# Editing a minibinder against an ATP-grasp domain protein

The target is an ATP-grasp domain-containing protein from Actinomycetes, and the sequence shown may be only one domain of it. The binder is a 92-residue minibinder.

Target sequence: MEEFLDGELRTLETLGDGRTLHVLGAFRTELSPPPHFIEERLHLLPAPPPQPHTDQVLAQLRALGVGFGVCHTEYVVQGDRARLIEVNYRAIGDQCDLVLAELLGIPLFEHILRTHLGEPLPDDLGARTDGRVRMEYVMADRAGRLASAPPASVTERDGVRLDYRPLRGIGEEHPLHRTNRDFLGVLRATGTDQARIDAAVARFLAAHRWEIV

Starting binder sequence: RRFPDASPEQLLELIESFFGRDFDAGRRMVREGLDERAAELLKALIRRFVALAADNPELLERFERSVDEMAEESPEIARELREEFEEARRRR

The predicted pose of the binder on its target:
Amino acid sequence: MEEFLDGELRTLETLGDGRTLHVLGAFRTELSPPPHFIEERLHLLPAPPPQPHTDQVLAQLRALGVGFGVCHTEYVVQGDRARLIEVNYRAIGDQCDLVLAELLGIPLFEHILRTHLGEPLPDDLGARTDGRVRMEYVMADRAGRLASAPPASVTERDGVRLDYRPLRGIGEEHPLHRTNRDFLGVLRATGTDQARIDAAVARFLAAHRWEIV
Amino acid sequence: RRFPDASPEQLLELIESFFGRDFDAGRRMVREGLDERAAELLKALIRRFVALAADNPELLERFERSVDEMAEESPEIARELREEFEEARRRR
Repeated sequence: MEEFLDGELRTLETLGDGRTLHVLGAFRTELSPPPHFIEERLHLLPAPPPQPHTDQVLAQLRALGVGFGVCHTEYVVQGDRARLIEVNYRAIGDQCDLVLAELLGIPLFEHILRTHLGEPLPDDLGARTDGRVRMEYVMADRAGRLASAPPASVTERDGVRLDYRPLRGIGEEHPLHRTNRDFLGVLRATGTDQARIDAAVARFLAAHRWEIV
Repeated sequence: RRFPDASPEQLLELIESFFGRDFDAGRRMVREGLDERAAELLKALIRRFVALAADNPELLERFERSVDEMAEESPEIARELREEFEEARRRR
């Protein structure tokens, strides 16, 4: 028994029309330390997502009668086993759904709406291009007013596109919720090389400061 | 055998994902004025939700609270969605 193996936290994003359950993508999730376990970063997994875990998740969804609609499924991987944590009947949030729509190159949200109205999905739901994505969320560590933060930016360097977007305005005052409501901004790093992506994120975080007073 | 159709709970969860206070893609699409086709699809989804939730007042009340929260940020969109909801309730 692997009592203390935490295993890797992942998500599987699916859309089904009752005939075919399409895999939109999968993420690996990294959480903040205890006690809050806030999702601090997500990494888009390669297309297609790793096996045998993806097939195991799909089989479990089918056994639960899930095959219709958009679903965001959380699961844990330990070795060759995938165990479901939670099935949510919505798209993944926190801009990860926007990343999926862009990579698939389709009107994803129109497809989601039409499917929930009973319309079949096209057989070809689009082909995801190769690429790595890292979503990095910058968290407030205290209550107060945001006095300074980097502005929105998009840069391209060393094959990495780094898109930073503020999620809290300068001058806004907020309590500390210990949830994703504490996000000050989000970095979306895209490229083909994970090490270069990680380096770009690290450089951005080191070069900037978020000040709450 | 086909997978089951969406339940009223599933439809409500999807609709609420478009109204969320966080930066979900659905909420941004509604706030930024979805193209006319997407807006009509969302209204059709609300009509289907109301039809399926007819004998579940708790779900109907939950929808109303979600629209009220939307009204703080997008009062014009909230009004349109509320009108669709109320018309759908009258038609059943």

All structures here are computed models, and whether each change helps or hurts binding is likewise a computer prediction that no experiment has checked.

## 1. L11A/R48Q

This variant trims two contact residues on the starting design. L11, on the binder's first helix, rests against the target's H116. R48, on the third helix, lies along the target's L117. L11A leaves a small methyl group, and R48Q swaps a long charged side chain for a shorter neutral one.

The modelled interaction gets weaker, so the starting design remains the best design so far. The model no longer settles on a reliable placement for the binder, so no new contacts can be read. A likely reason is lost contact surface, but the two mutations came together and neither can be blamed alone.

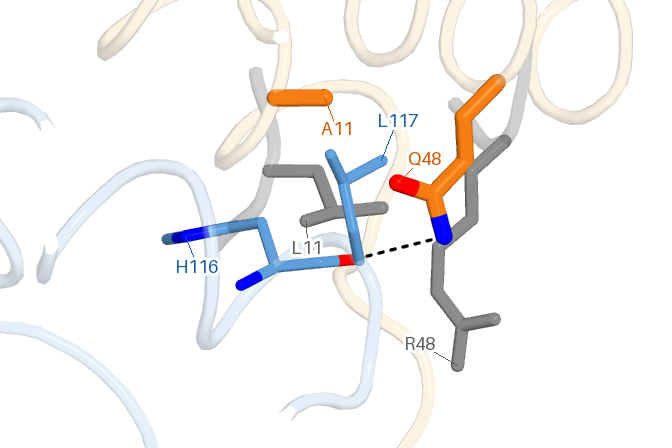
Close-up of L11A/R48Q, with the old side chains in gray, the new ones in orange and the target's H116 and L117 in blue. Only one of the repeated predictions is pictured each time, with dashes for its possible hydrogen bonds; the discussion ignores those that don't recur across predictions.

## 2. Q10E

Q10 sits next to L11 on the first helix and only grazes the target's Y89. Q10E keeps the size and shape nearly the same but adds a negative charge.

The modelled interaction gets much weaker, and the mutation is dropped. Again the binder has no dependable placement in the model. The added charge is the only substantial chemical change, so it may be unwelcome here, but so slight a contact doesn't explain so large a drop.

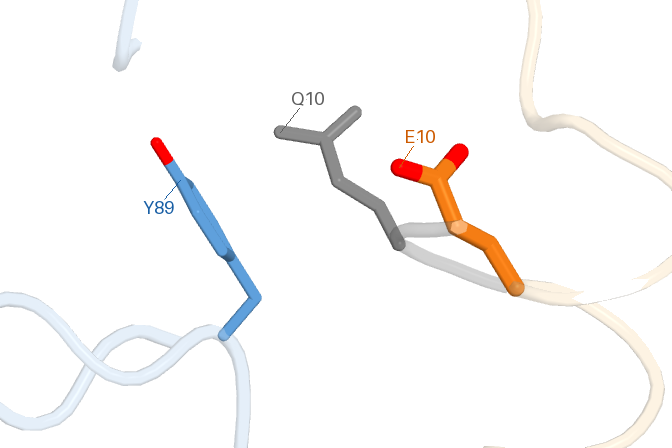
Close-up of Q10E beside the target's Y89.

## 3. F3P

F3 lies in the loop that leads into the first helix, where its aromatic ring sits against the target's G18. F3P replaces that ring with a compact, rigid proline.

The modelled interaction gets stronger, and F3P is carried forward. P3 now rests on the target's G118 instead of G18. Elsewhere, the binder's D35 comes near the target's E110, a pairing of like charges that should not help. Perhaps a smaller, stiffer residue simply suits this stretch of loop better than a bulky ring.

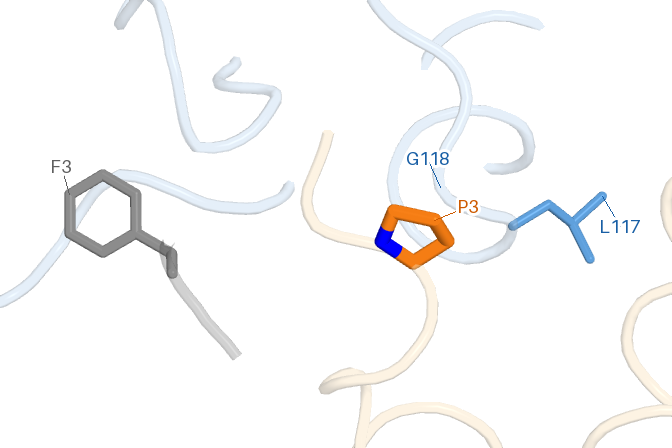
Close-up of F3P, with the target's L117 and G118.

## 4. L41F

L41 is in the middle of the third helix and touches four target residues: E110, L113, R114 and L117. L41F stays greasy but brings in a larger, flat aromatic ring.

The modelled interaction gets much weaker, and L41 is kept. The model gives no trustworthy position for this variant, so F41's own contacts are unknown. Since both residues are apolar, size and shape are the likelier problem: a spot already touching so many neighbors may have no room for a ring.

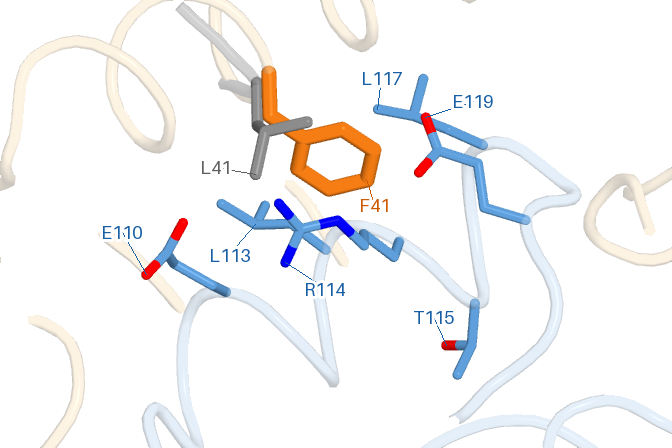
Close-up of L41F, with the target's E110, L113, R114, T115, L117 and E119.

## 5. A44E/R92Q

A44, one helical turn along from L41, sits against the target's L117. R92 is the binder's last residue and has no lasting contact with the target. A44E introduces a longer, negatively charged side chain, while R92Q removes a positive charge from the tail.

The modelled interaction gets stronger, and both mutations join the best design so far. E44 still lies against L117, and Q92 still touches nothing consistently. The binder's F18 picks up the target's I112, while M29 lets go of F109. E44 may cover L117 with its longer chain, but the pair was tried only together, so the gain can't be assigned to either.

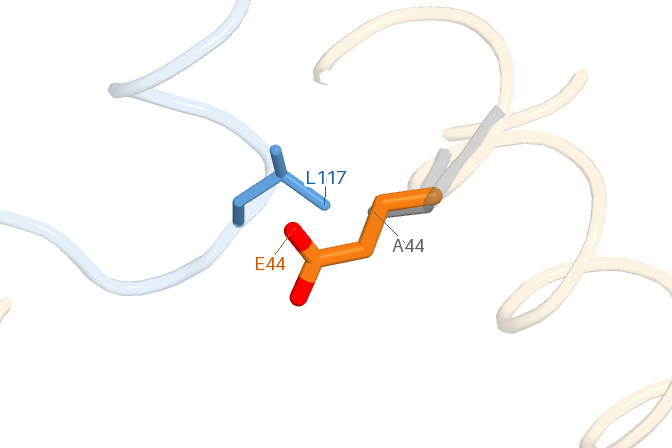
Close-up of A44E beside the target's L117.

## 6. L45K

L45, next along the third helix, lightly touches the target's L113, H116 and L117. L45K exchanges an apolar side chain for a long one with a positive charge.

The modelled interaction gets much weaker, and L45 stays. The binder's placement can't be trusted in this variant. The likely trouble is a charge set among mostly greasy neighbors, with H116, which can itself carry a positive charge, close by.

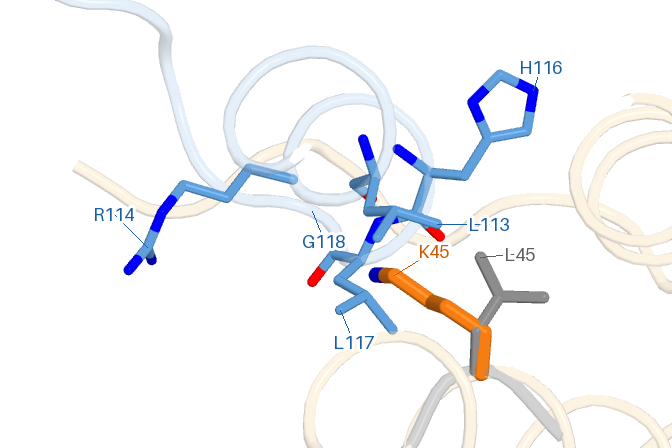
Close-up of L45K, with the target's L113, R114, H116, L117 and G118.

## 7. R1D

R1 begins the binder chain and lies against the target's R19, so two positive charges sit close together. R1D reverses the binder's charge, which on paper should turn repulsion into attraction.

The modelled interaction is essentially unchanged, and R1 is retained. D1 merely brushes R19, and no salt bridge forms in the model. The shorter side chain may give up as much contact as the better charge match offers.

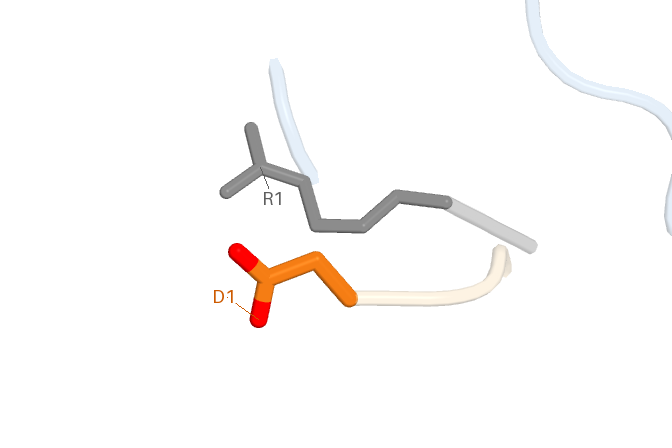
Close-up of R1D, where no target residue is near enough to be drawn.

## 8. P4R

P4 follows P3 in the leading loop and rests on the target's G18 and F68. P4R puts a long, positively charged side chain in its place.

The modelled interaction gets stronger, and P4R is carried forward. The contacts don't say why: R4 has no lasting partner on the target, and neighboring P3 gives up its contacts with E119 and P120. One possibility is that a flexible, charged residue is more at ease than proline where the loop faces water.

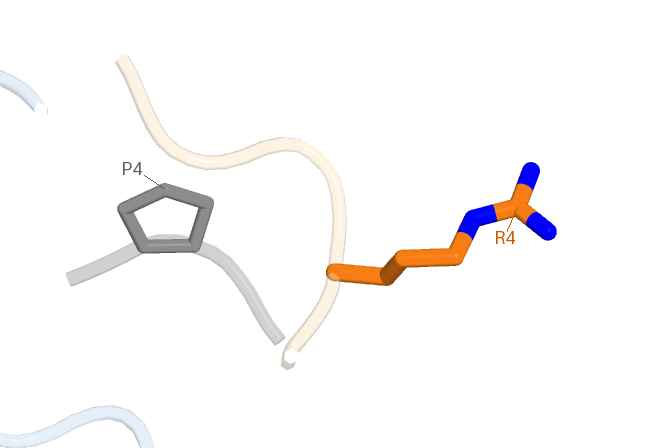
Close-up of P4R, where no target residue is near enough to be drawn.

## 9. M29L

M29, on the second helix, packs against the target's F109. M29L keeps the side chain apolar but makes it shorter and branched.

The modelled interaction gets weaker, and M29 remains. L29 itself still meets F109 and adds L98, which the binder's A25 now reaches too. The losses are in the loop before this helix, where R21 leaves R181 and F23 leaves A91 and D97. Those lost contacts probably outweigh the local gain.

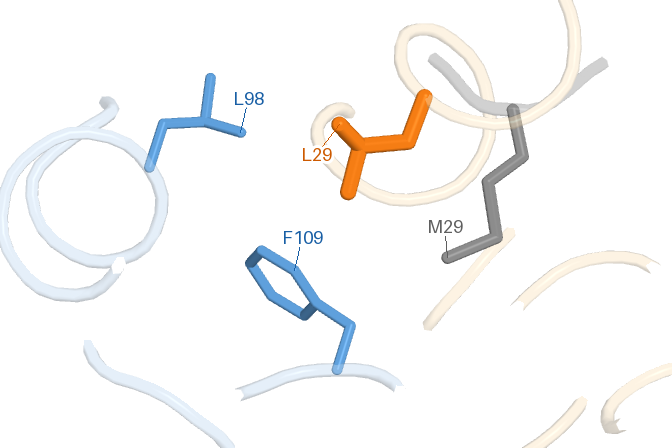
Close-up of M29L, with the target's L98 and F109.

## 10. D5N

D5, near the end of the leading loop, has no consistent contact with the target. D5N removes its negative charge and changes little else.

The modelled interaction gets weaker, so D5 is kept. N5 skims F68 and G118, and P3 regains P120. Against that, R21 loses R181, D22 loses its hydrogen bond to N180, and A38 loses F109. The poorer result fits those losses, though how a change at position 5 leads to them is unclear.

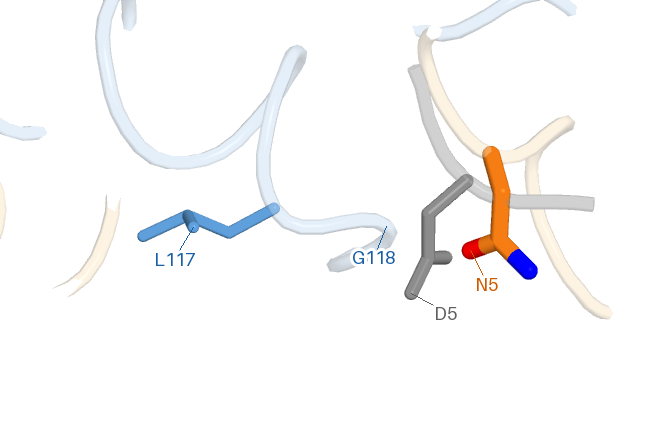
Close-up of D5N, with the target's L117 and G118.

## 11. S17M

S17, on the first helix, lightly touches the target's Y89 and R90. S17M replaces a small polar residue with a long, greasy one.

The modelled interaction gets much weaker, and S17 stays. M17 does gain contact, pressing on V70 and R90, but D22 loses its hydrogen bond to N180 and F23 comes away from R90. The extra bulk probably crowds the spot and costs better contacts nearby.

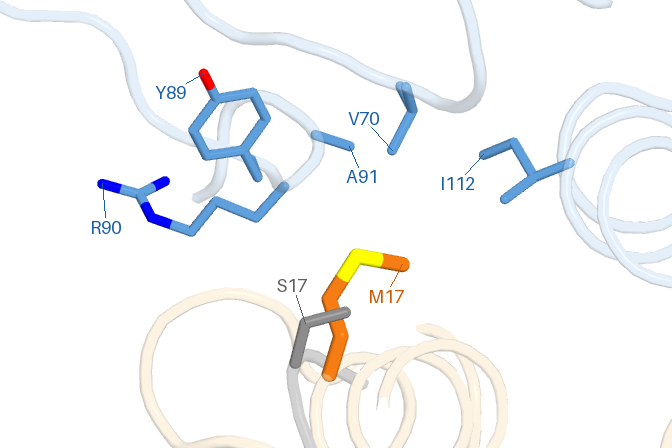
Close-up of S17M, with the target's V70, Y89, R90, A91 and I112.

## 12. R1G/M29L

This variant returns to two positions already seen. In the best design so far, R1 just grazes the target's G18 and M29 packs on F109. R1G removes the first side chain entirely, and M29L is paired with it.

The modelled interaction gets weaker, and neither mutation is kept. G1 skims R19, L29 now has no lasting contact, and the binder's R28 sits near the target's R165, positive beside positive. The loss of F109 is a plausible cause. M29L also did poorly alone, while R1G has no test of its own.

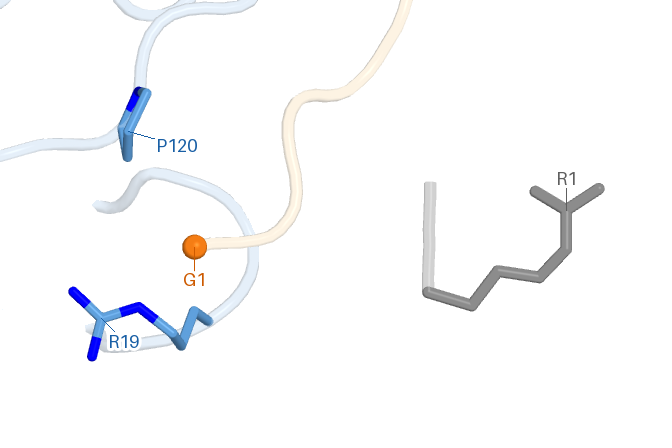
Close-up of R1G, with the target's R19 and P120.

## 13. D22E

D22, in the loop before the second helix, is busy. It forms a salt bridge with the target's R90, a hydrogen bond to N180 and a backbone-to-backbone hydrogen bond with D94, whose like charge is also close. D22E keeps the charge and lengthens the side chain by one carbon.

The modelled interaction gets weaker, and D22 is kept. Of all those contacts, only the unfavorable closeness to D94 remains. The same charge on a longer arm apparently can't keep the same partners.

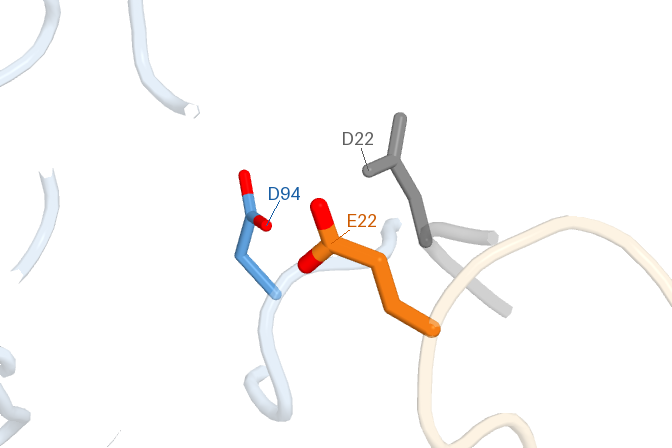
Close-up of D22E beside the target's D94.

## 14. L14V/S17M

L14, on the first helix, packs on the target's I112, L113 and H116. L14V shortens it, while S17M returns at the position that grazes Y89 and R90.

The modelled interaction gets weaker, though the drop is smaller than for S17M alone, and both mutations are dropped. V14 keeps only H116. M17 again presses on V70 and R90, while R21 loses R181 and F23 loses R90. A smaller side chain at 14 plausibly covers less of the target, but L14V was not tested by itself.

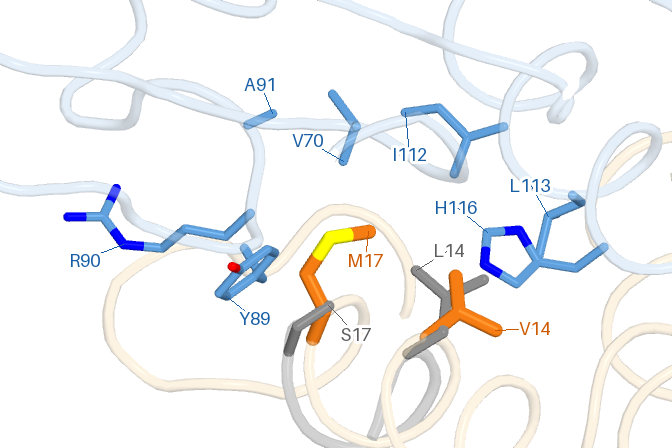
Close-up of L14V/S17M, with the target's V70, Y89, R90, A91, I112, L113 and H116.

## 15. M29K

M29 still packs on the target's F109. M29K trades it for a side chain of similar length that ends in a positive charge.

The modelled interaction gets much weaker, and M29 stays. K29 finds no lasting contact, and the whole binder shifts. R31 gains a salt bridge with D97, and R48's side chain hydrogen-bonds to the backbone of H116, but A6 loses F68 and H116, and L11 loses H116. A charge is likely a poor match for F109's greasy ring.

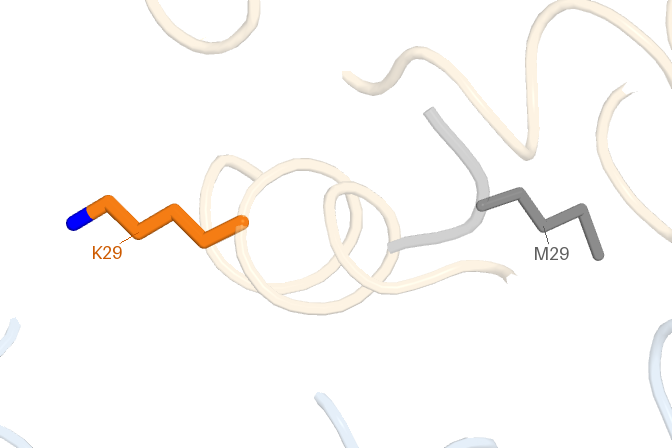
Close-up of M29K, where no target residue is near enough to be drawn.

## 16. F18M

F18, on the first helix, packs on the target's F109, I112 and L113. F18M stays apolar but gives up the aromatic ring.

The modelled interaction gets weaker, and F18 is kept. M18 holds only F109. R21 also loses R181, D22 loses N180, and F23 loses D97. The broad ring probably covers this greasy patch better than a slim, flexible chain.

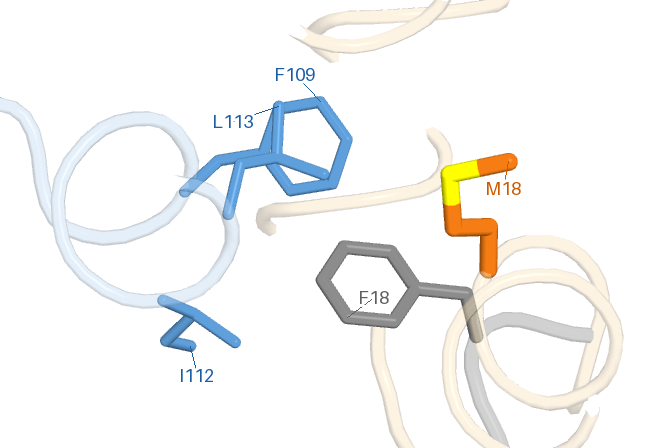
Close-up of F18M, with the target's F109, I112 and L113.

## The final design

The best design overall is the starting binder with F3P, P4R, A44E and R92Q. Its predicted interaction is much stronger than the starting design's, and its modelled interface is a confident one.

Final binder sequence: RRPRDASPEQLLELIESFFGRDFDAGRRMVREGLDERAAELLKELIRRFVALAADNPELLERFERSVDEMAEESPEIARELREEFEEARRRQ

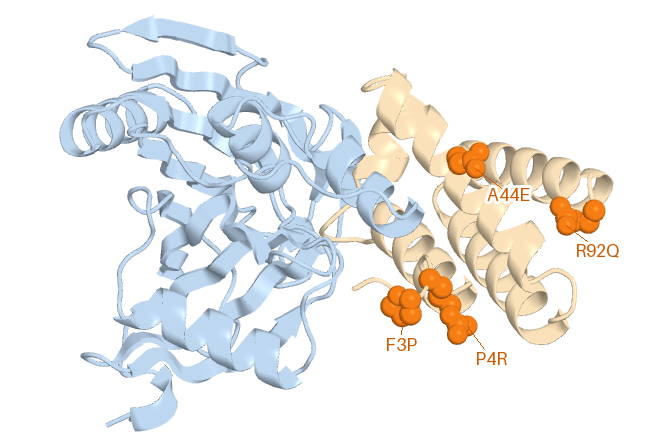
The whole final complex, with the target in pale blue, the binder in pale orange and the side chains that differ from the start as orange spheres.

## What this target wants from a binder

The predictions favor a greasy core facing the target's helix residues F109, I112, L113, H116 and L117. On the binder, L11, L14, F18, M29, L41, L42 and L45 supply it. Fit matters as well as greasiness: F18 does better as a full aromatic ring, L41 does better without one, and M29 outperforms both leucine and lysine. Lysine at 29 or 45 is predicted to be especially costly. The evidence for L11 and L14 is softer, because each was changed only alongside another residue.

Beside that core, the target offers R90, D94 and N180. Here the predictions favor aspartate at position 22, and even glutamate falls short. Nearby S17 is best left small and polar, since methionine did badly both times.

Positions with little or no contact are not all free to change. Q10E and D5N are both predicted to hurt, while R1D makes little difference. In the leading loop, proline at 3 and arginine at 4 are favored, the latter without a clear contact to explain it. Glutamate at 44 is compatible with L117, but its benefit can't be separated from that of R92Q.

Above all, avoid judging a mutation only by the contacts it adds. M29L and S17M both gained some at their own positions, yet both were predicted to bind less well as contacts elsewhere were lost.